# Designing an antibody Fv against NusG

NusG is a bacterial transcription termination and antitermination protein that accompanies RNA polymerase.

Target sequence: MYKSYKKRWYVLQAFSGFEGRIAQSIREHVKLKKMEKLFGEVMVPSEEVIEIKAGQRKKSEYKFFPGYVLIQMIMNESSWHLVRSIPRVLGFIGGTPDRPLPITDQEVNTIINKLKQVGDKPRPKTLFEPGETVRVNDGPFSDFNGIVEEVDYEKNRLKVSVSIFGRSTPVELDFSQVKKN

The site combines a loop running from Phe15 to Gly17, a helix carrying Phe18, Arg21 and His29, and a loop bearing Pro87 and Arg88. Beside them lie Gln13, Leu90 and the stretch from Tyr62 to Tyr68.

Starting Fv: VH: DVQLQESGPSLVKPSQTLSLTCSVTGDSITRGHWSWIRKFPGNRLEYMGYVYQLGNTGYNPSLKSRISITRDTSKNQYYLDLNSVTTEDTATYYCANIASGYWGQGTLVTVSA VL: DIVLTQSPATLSVTPGNSVSLSCRASQSVLDWLHWYQQKSHESPRLLIKFASESVSGIPSRFSGSGSGTDFTLSINSVETEDFGMYFCQQLSGTPITFGGGTKLEIK

Folding the sequences together gives this model.
Amino acid sequence: MYKSYKKRWYVLQAFSGFEGRIAQSIREHVKLKKMEKLFGEVMVPSEEVIEIKAGQRKKSEYKFFPGYVLIQMIMNESSWHLVRSIPRVLGFIGGTPDRPLPITDQEVNTIINKLKQVGDKPRPKTLFEPGETVRVNDGPFSDFNGIVEEVDYEKNRLKVSVSIFGRSTPVELDFSQVKKN
Amino acid sequence: DVQLQESGPSLVKPSQTLSLTCSVTGDSITRGHWSWIRKFPGNRLEYMGYVYQLGNTGYNPSLKSRISITRDTSKNQYYLDLNSVTTEDTATYYCANIASGYWGQGTLVTVSA
Amino acid sequence: DIVLTQSPATLSVTPGNSVSLSCRASQSVLDWLHWYQQKSHESPRLLIKFASESVSGIPSRFSGSGSGTDFTLSINSVETEDFGMYFCQQLSGTPITFGGGTKLEIK
Repeated sequence: MYKSYKKRWYVLQAFSGFEGRIAQSIREHVKLKKMEKLFGEVMVPSEEVIEIKAGQRKKSEYKFFPGYVLIQMIMNESSWHLVRSIPRVLGFIGGTPDRPLPITDQEVNTIINKLKQVGDKPRPKTLFEPGETVRVNDGPFSDFNGIVEEVDYEKNRLKVSVSIFGRSTPVELDFSQVKKN
Repeated sequence: DVQLQESGPSLVKPSQTLSLTCSVTGDSITRGHWSWIRKFPGNRLEYMGYVYQLGNTGYNPSLKSRISITRDTSKNQYYLDLNSVTTEDTATYYCANIASGYWGQGTLVTVSA
Repeated sequence: DIVLTQSPATLSVTPGNSVSLSCRASQSVLDWLHWYQQKSHESPRLLIKFASESVSGIPSRFSGSGSGTDFTLSINSVETEDFGMYFCQQLSGTPITFGGGTKLEIK
């Protein structure tokens, strides 16, 4: 079992559609087991989006990483077991099953900054936005999801960070090479 | 709107492999969990398993030696293979996304000599 | 496996009356319990998620309550389109399991 002496960020693979409930269950179990000193934030990266459907404005939630939950924790056997005991948590992402690899500070900061922006105001849905999850439909990363980092509307190009379990690979793509989720 | 549709044979002989296809429209099978569930005569439901968004799977332990769930993302389809069937495998088979609550219409598969 | 026991097996009701359907789990499933309706020759329809959370497009006469091992689906003023089978589903344990169902029929 990998052991950490400071709180680091980890990625949990979770049942898609249950991310919010899982995050809440983790927070509740941490309090119940009196393990608050081993845990920090638990978050499901999302933003509130205003959509227009049938001429009506609707608020909805867009998840940046569907099927994943981010958790700040000191990694040891007891904290690992608490997390693994939560319903519909499939495991930690990255490293090995008994040595989960934390995500980098740069990846965490990118996500946290996007959450701060969303907290200020809802944004209208556009063609593409920084922080939006897209599916790559052409090239070597076809069928993988990525996060739009930058959008160039003049050249119709995207800078997309394709994340495969803690590995972030920036790729420049044309708008035609991706689909919105 | 998301639609799921089961297809495959309605009759399978004992000891053969039951193979079904789920065709999905309105969403990509590369996102979320895509499940197979069956309903036996007498209204008993059994969760069989899923394929997850990167292709990994989870199976009901009672079926683990016989079940395989696979997918073809280019066709937006996922599949059920159940090996070595017996008459006790006669059921209506559903494909479903349980998080969204969308189910297919179901297909009855009869296992008979 | 977590066993979900639904009672009664059959419930006869006159339209306009209210009913309650029971689902009991063999061990705690917290509030990780869904309710489904299934009419003849149709696929299951999600009514209630996480014991008590409403689902968009479901009439407000359907409500759920309970946590742990004891759960109730309530239907206020049953309508003729409500007749059919009702199933509970737990998502806390592995494997996911379903109750045996309650048939709601016209009296």

Residues are numbered sequentially along each chain. Fv residues are labelled heavy-chain or light-chain, and all others belong to NusG. All structures and binding effects here are evaluated in silico, so none is a measurement. Each mutant is built on the best design so far and compared with it.

## CDR-L3 and the Arg88 loop

In our computational screen, light-chain Gly93 to Ala is predicted to leave binding about unchanged. This position hydrogen-bonds to Arg88 through its backbone, which alanine does equally well. The added methyl finds no new partner, and glycine stays.

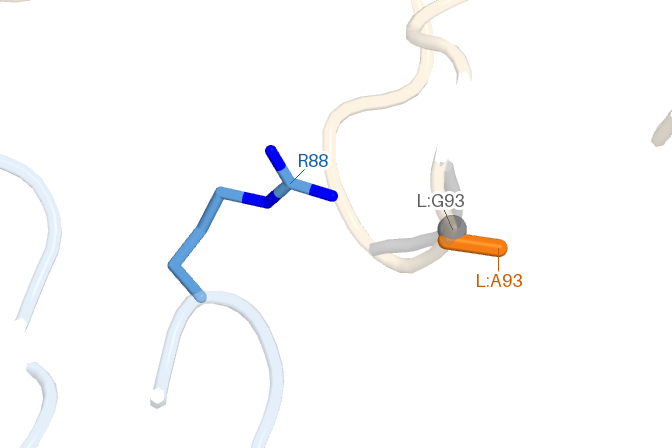
Light-chain Gly93 to Ala near Arg88, with the old binder laid onto the new pose, the old side chain gray, the new one orange and the target's residues blue. Here and below, any dashes link polar atoms that lie close in one sampled model; some don't hold up in repeat predictions, and the text doesn't count them.

Light-chain Leu91 to Trp may leave the Fv about equally potent at binding NusG, by prediction. Leucine rests against Phe18 and makes a backbone hydrogen bond to Arg88. Tryptophan keeps both and also reaches Phe15, but the pose shifts. Contacts form elsewhere with Gln13 and Ala14, while others are lost, including the bond from heavy-chain His33 to the Ser16 backbone. Gains and losses seem to cancel, and leucine remains.

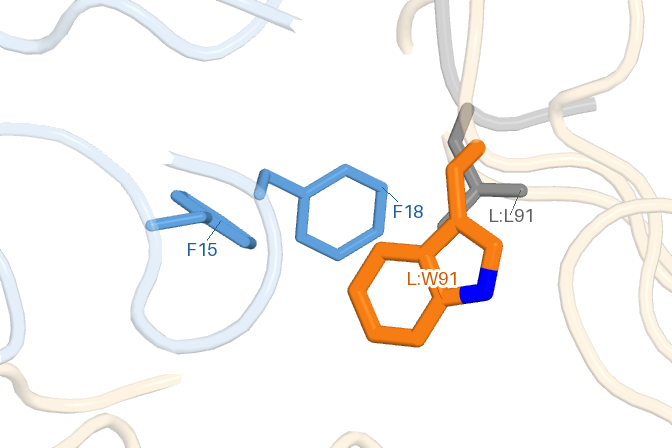
Light-chain Leu91 to Trp, shown with Phe15 and Phe18.

## CDR-H2 and CDR-L3 around the Phe15 loop

We flag heavy-chain Tyr52 to Val, in CDR-H2, as probably tighter in the model than the best design so far. Tyrosine lies against Gln13 and hydrogen-bonds to the Ala14 backbone. Valine instead meets Phe15 and Leu90, a nonpolar pair that plausibly suits a compact hydrophobic side chain. Heavy-chain Asn56 also gains a hydrogen bond to Gln13, although light-chain Ser92 leaves Pro87. Valine is carried forward.

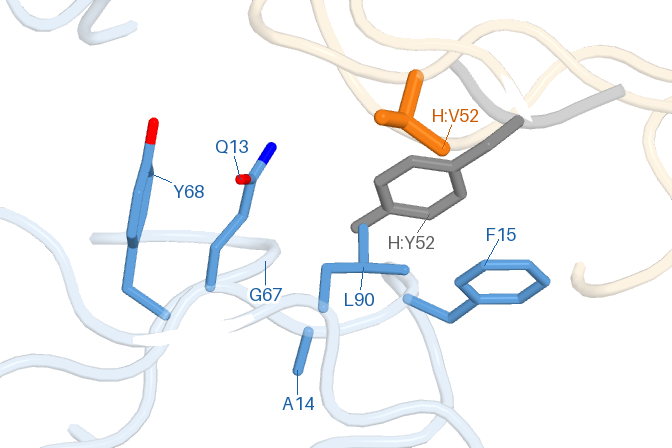
Heavy-chain Tyr52 to Val among Gln13, Ala14, Phe15 and Leu90.

Light-chain Ile96 to Val, in CDR-L3, is predicted to make little difference to binding. Either side chain only grazes Arg88, so the missing carbon apparently matters little. The pose shifts, trading contacts with Leu90, Gln13 and Phe18 for others with Ser16 and Pro66. We keep isoleucine.

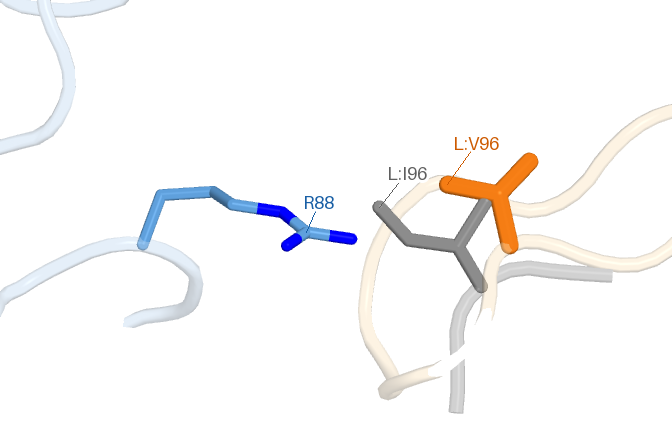
Light-chain Ile96 to Val beside Arg88.

Heavy-chain Gln53 to Met, in CDR-H2, may render the Fv far less potent, according to the model. Glutamine touches Gln13 and hydrogen-bonds to the Gly67 backbone. Methionine settles against Pro66 and Tyr68 instead, the pose moves, and heavy-chain Val52 loses Leu90. Exposed backbone often favors a polar partner, so losing the amide may be the cost here. Glutamine stays.

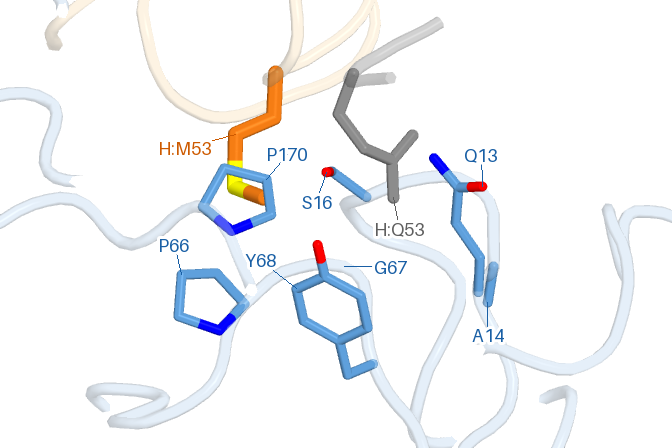
Heavy-chain Gln53 to Met, with Gln13, Pro66, Gly67 and Tyr68.

Heavy-chain Ser28 to Ala in CDR-H1, together with heavy-chain Asn56 to Phe in CDR-H2, is flagged as probably far looser in the prediction. Serine has no stable contact with NusG, while asparagine hydrogen-bonds to Gln13, which a phenyl ring cannot do. That makes the second swap a suspect, but the two are not tested apart and the mutant has no reliable pose to inspect. Neither is kept.

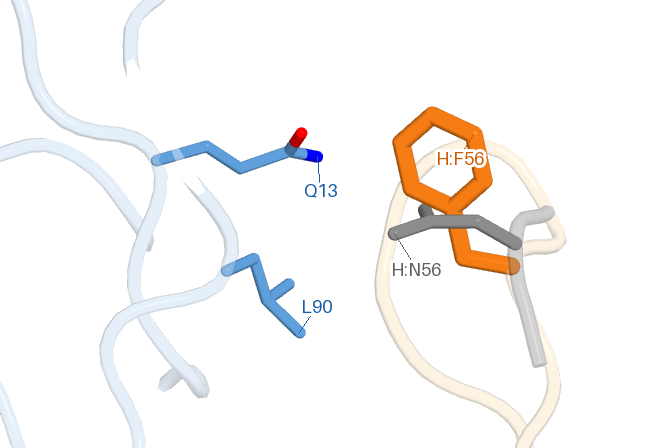
Heavy-chain Asn56 to Phe, drawn with Gln13 and Leu90.

Our screen predicts about the same binding for heavy-chain Tyr50 to Phe, in CDR-H2. Both rings lie against Phe15, and phenylalanine also touches Leu90. The ring seems to do the work, with little help from the hydroxyl. Tyrosine is retained.

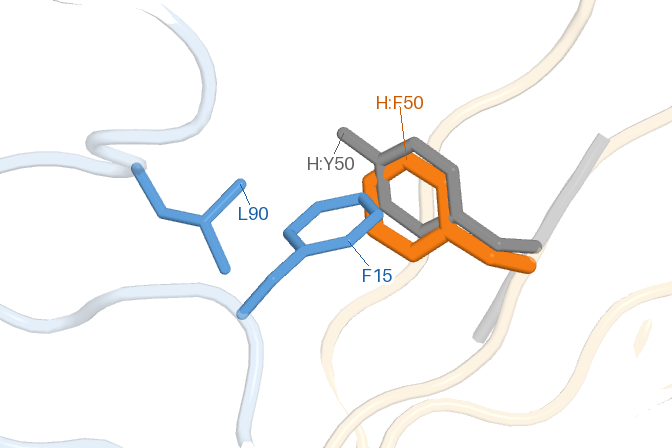
Heavy-chain Tyr50 to Phe next to Phe15 and Leu90.

## CDR-L1 and CDR-L2 along the Phe18 helix

Light-chain Trp32 to Tyr in CDR-L1, with light-chain Phe50 to Ile in CDR-L2, may render the Fv less potent in the model. Tyrosine preserves tryptophan's contacts with Phe18, Arg21, Pro87 and Arg88. Isoleucine keeps Arg21 but loses Phe18, and the salt bridge from light-chain Glu53 to Arg21 disappears. Smaller side chains may cover this helix less well, though we cannot divide the effect between the swaps. Both are dropped.

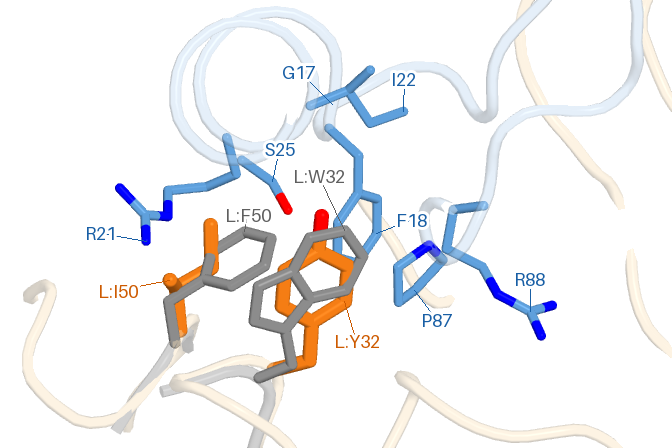
Light-chain Trp32 to Tyr and Phe50 to Ile, with Phe18, Arg21, Pro87 and Arg88.

We flag light-chain Asp31 to Glu, in CDR-L1, as probably indistinguishable in predicted binding from the best design so far. The longer acid keeps the salt bridge to Arg21 and adds hydrogen bonds to Ser25 and His29. It also approaches the negatively charged Glu28, and the pose shifts at the expense of heavy-chain contacts with Leu90 and Gln13. These effects may offset one another, and aspartate stays.

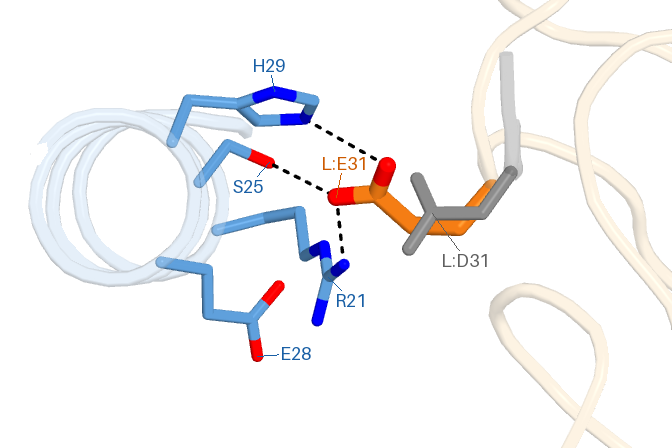
Light-chain Asp31 to Glu near Arg21, Ser25, Glu28 and His29, with the old binder laid onto the new pose.

Light-chain Phe50 to Glu is predicted to weaken binding greatly. Phenylalanine lies against both Phe18 and Arg21, and with glutamate the model cannot place the Fv with any certainty. An acid might seem a natural partner for Arg21, but light-chain Asp31 and Glu53 are already close by. The likely lesson is that this spot needs a ring to cover Phe18 more than another charge. Phenylalanine remains.

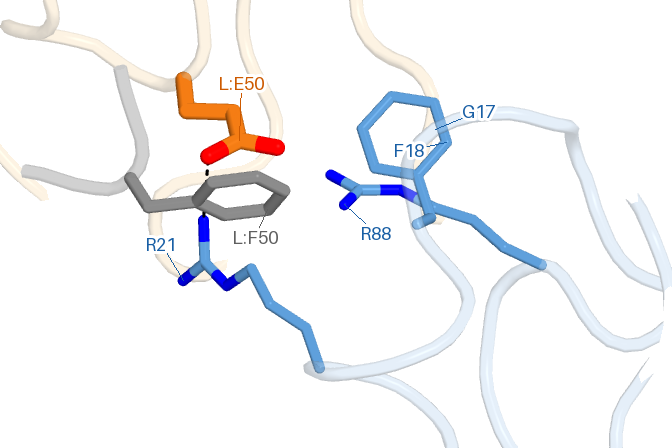
Light-chain Phe50 to Glu, shown with Phe18 and Arg21.

Heavy-chain Ala99 to Gln in CDR-H3, combined with light-chain Phe50 to Leu, may make the Fv far less potent, by prediction. Alanine brushes Ser16, Gly17 and Phe18, where glutamine could be too bulky, and leucine again removes the ring facing Phe18 and Arg21. No dependable pose emerges, so either swap or both could be responsible. We keep neither.

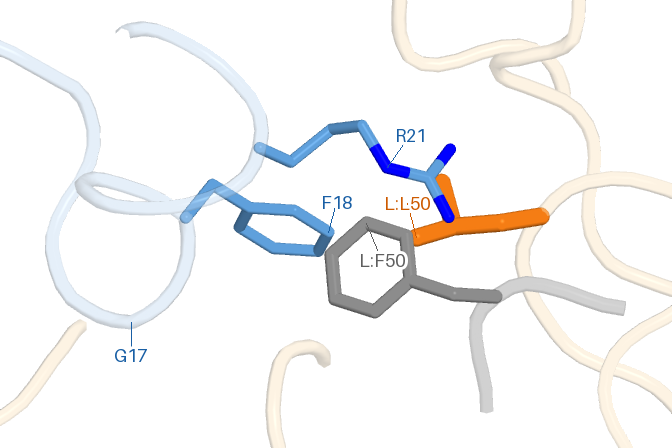
Light-chain Phe50 to Leu beside Gly17, Phe18 and Arg21.

## The rim and the center of the site

Heavy-chain Arg31 to Gly in CDR-H1, with heavy-chain Leu54 to Ser in CDR-H2, is flagged as probably no different in modelled binding. In this comparison, arginine forms a salt bridge with Glu172 but sits near the like-charged Arg157, while leucine touches Gln13 and Pro170. Glycine makes no lasting contact, and serine only skims Gln13. The pose shifts, gaining contacts with Gly17 and Pro87 and losing others with Leu90 and Gln13. The old rim contacts seem replaceable, but neither swap is adopted.

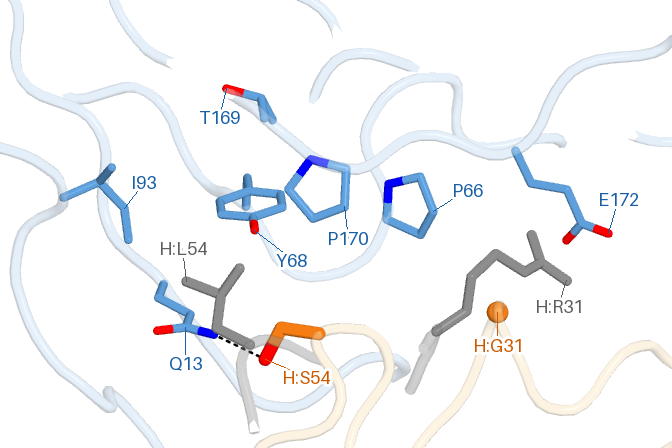
Heavy-chain Leu54 to Ser and Arg31 to Gly, with Gln13, Pro170 and Glu172.

In our screen, light-chain Leu91 to Arg, in CDR-L3, is predicted to weaken binding sharply. Leucine sits against Phe18 with its backbone bonded to Arg88, whereas the mutant has no trustworthy pose. Since tryptophan is tolerated, size alone is an unlikely cause. More plausibly, a positive charge fits badly between an aromatic ring and another arginine. Leucine stays.

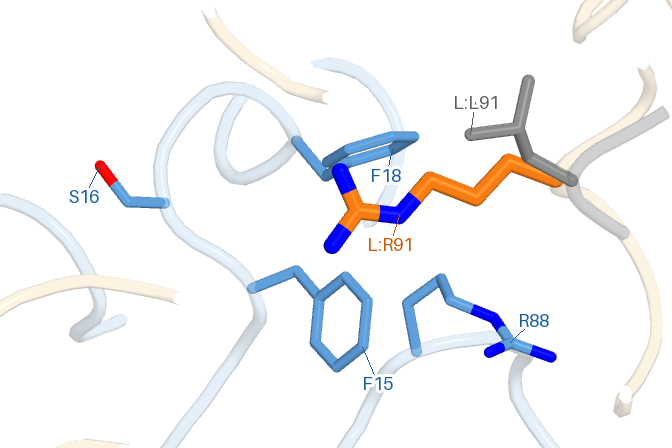
Light-chain Leu91 to Arg near Phe15, Phe18 and Arg88, with the mutant laid onto the earlier design's pose.

Heavy-chain His33 to Thr in CDR-H1, together with light-chain Leu30 to Glu in CDR-L1, may render the Fv more potent, according to the model. Threonine gives up histidine's contact with Phe18 but keeps Phe15 and the hydrogen bond to the Ser16 backbone. Glutamate hydrogen-bonds to His29, where leucine has no consistent contact in this design. A small side chain that preserves a bond and a polar one that adds a bond could each help, and we cannot credit either alone. Both are carried forward.

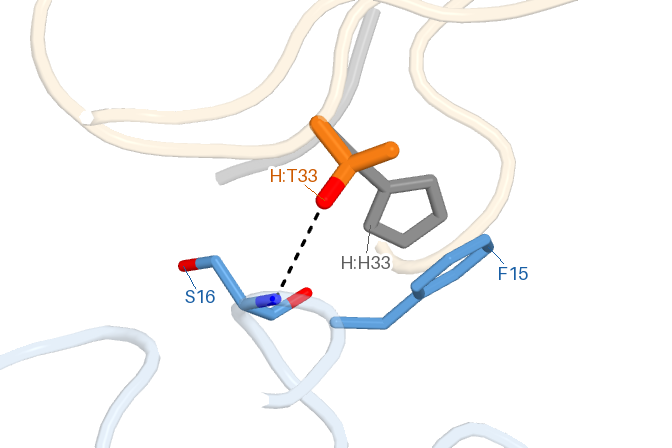
Heavy-chain His33 to Thr by Phe15 and Ser16, with the old binder laid onto the new pose.

We flag heavy-chain Leu54 to Asn as probably tighter in predicted binding than the best design so far. Leucine now leans on Tyr68, whereas asparagine hydrogen-bonds to Gln13. Heavy-chain Arg31 also gains bonds to Ser16 and Tyr62, while heavy-chain Val52 loses Leu90. The earlier serine barely reaches Gln13, so the amide's length may matter as well as its polarity, although that mutant also lacks the arginine. Asparagine is carried forward.

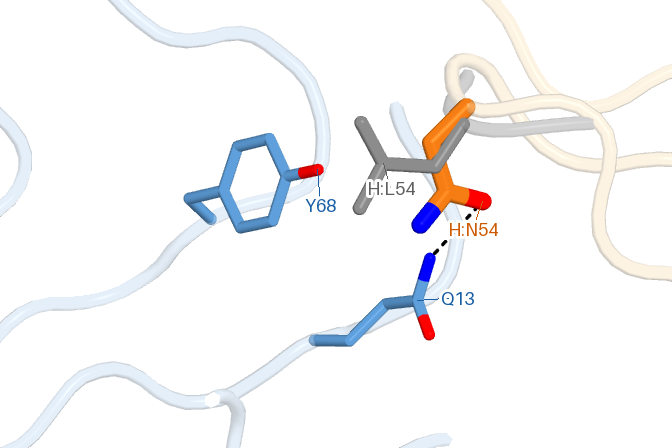
Heavy-chain Leu54 to Asn with Gln13 and Tyr68, the old binder laid onto the new pose.

Light-chain Leu91 to Asp is predicted to weaken binding. Aspartate keeps the Phe18 contact and the backbone bond to Arg88, and lies against that arginine without forming a salt bridge. Heavy-chain Thr33 gains a backbone bond to Ser16 as heavy-chain Arg31 loses one, and heavy-chain Ile98 leaves Phe15. With both charges disfavored and tryptophan tolerated, this position appears to prefer a hydrophobic side chain. Leucine is kept.

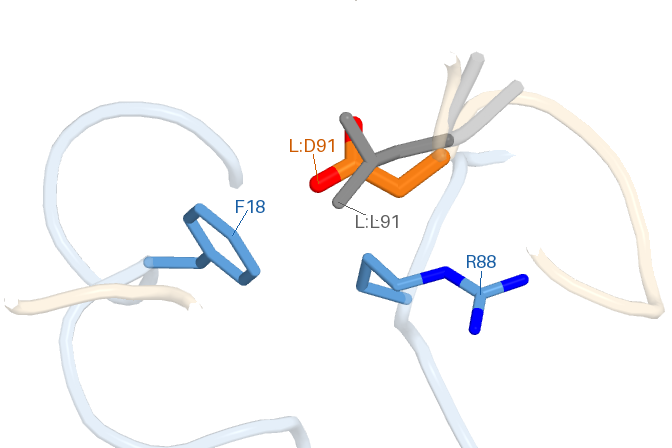
Light-chain Leu91 to Asp beside Phe18 and Arg88.

## What NusG wants from a binder

The best design overall carries heavy-chain His33 to Thr, Tyr52 to Val and Leu54 to Asn, plus light-chain Leu30 to Glu. It is predicted to bind far better than the starting Fv, with a confidently modelled interface.

Final Fv: VH: DVQLQESGPSLVKPSQTLSLTCSVTGDSITRGTWSWIRKFPGNRLEYMGYVVQNGNTGYNPSLKSRISITRDTSKNQYYLDLNSVTTEDTATYYCANIASGYWGQGTLVTVSA VL: DIVLTQSPATLSVTPGNSVSLSCRASQSVEDWLHWYQQKSHESPRLLIKFASESVSGIPSRFSGSGSGTDFTLSINSVETEDFGMYFCQQLSGTPITFGGGTKLEIK

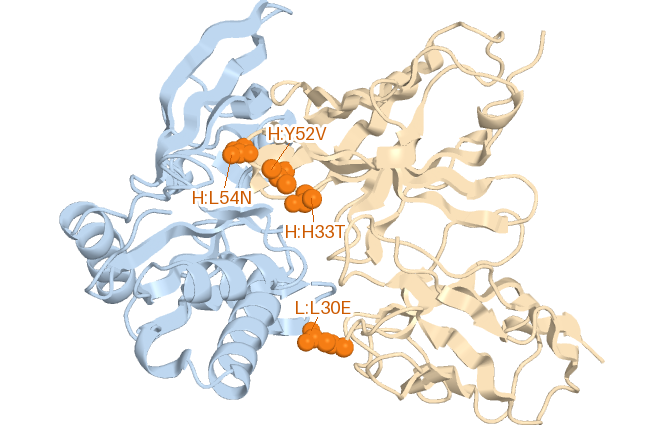
The whole final complex, with NusG pale blue, the Fv pale orange and the side chains that differ from the start as orange spheres.

The predictions favor hydrophobic cover for Phe15 and Phe18. Light-chain Trp32, Phe50 and Leu91 surround Phe18, helped by heavy-chain Ala99, while heavy-chain Thr33, Tyr50 and Ile98 meet Phe15. Valine is preferred to tyrosine at heavy-chain position 52, although it has no steady contact in the final model, so its benefit is not fully explained.

Around this center, the predictions favor polar partners. These are an amide at heavy-chain position 54 for Gln13, glutamine at heavy-chain position 53 beside Pro66 to Tyr68, and an acid at light-chain position 31 for Arg21. CDR-L3 holds Arg88 largely through backbone bonds. Heavy-chain Thr33, bonded to Ser16, and light-chain Glu30, bonded to His29, are supported as a pair.

The predictions argue against a charge at light-chain position 91, methionine at heavy-chain position 53, and giving up the ring at light-chain position 50. They also caution that extra contacts may bring no gain when the pose shifts and others are lost.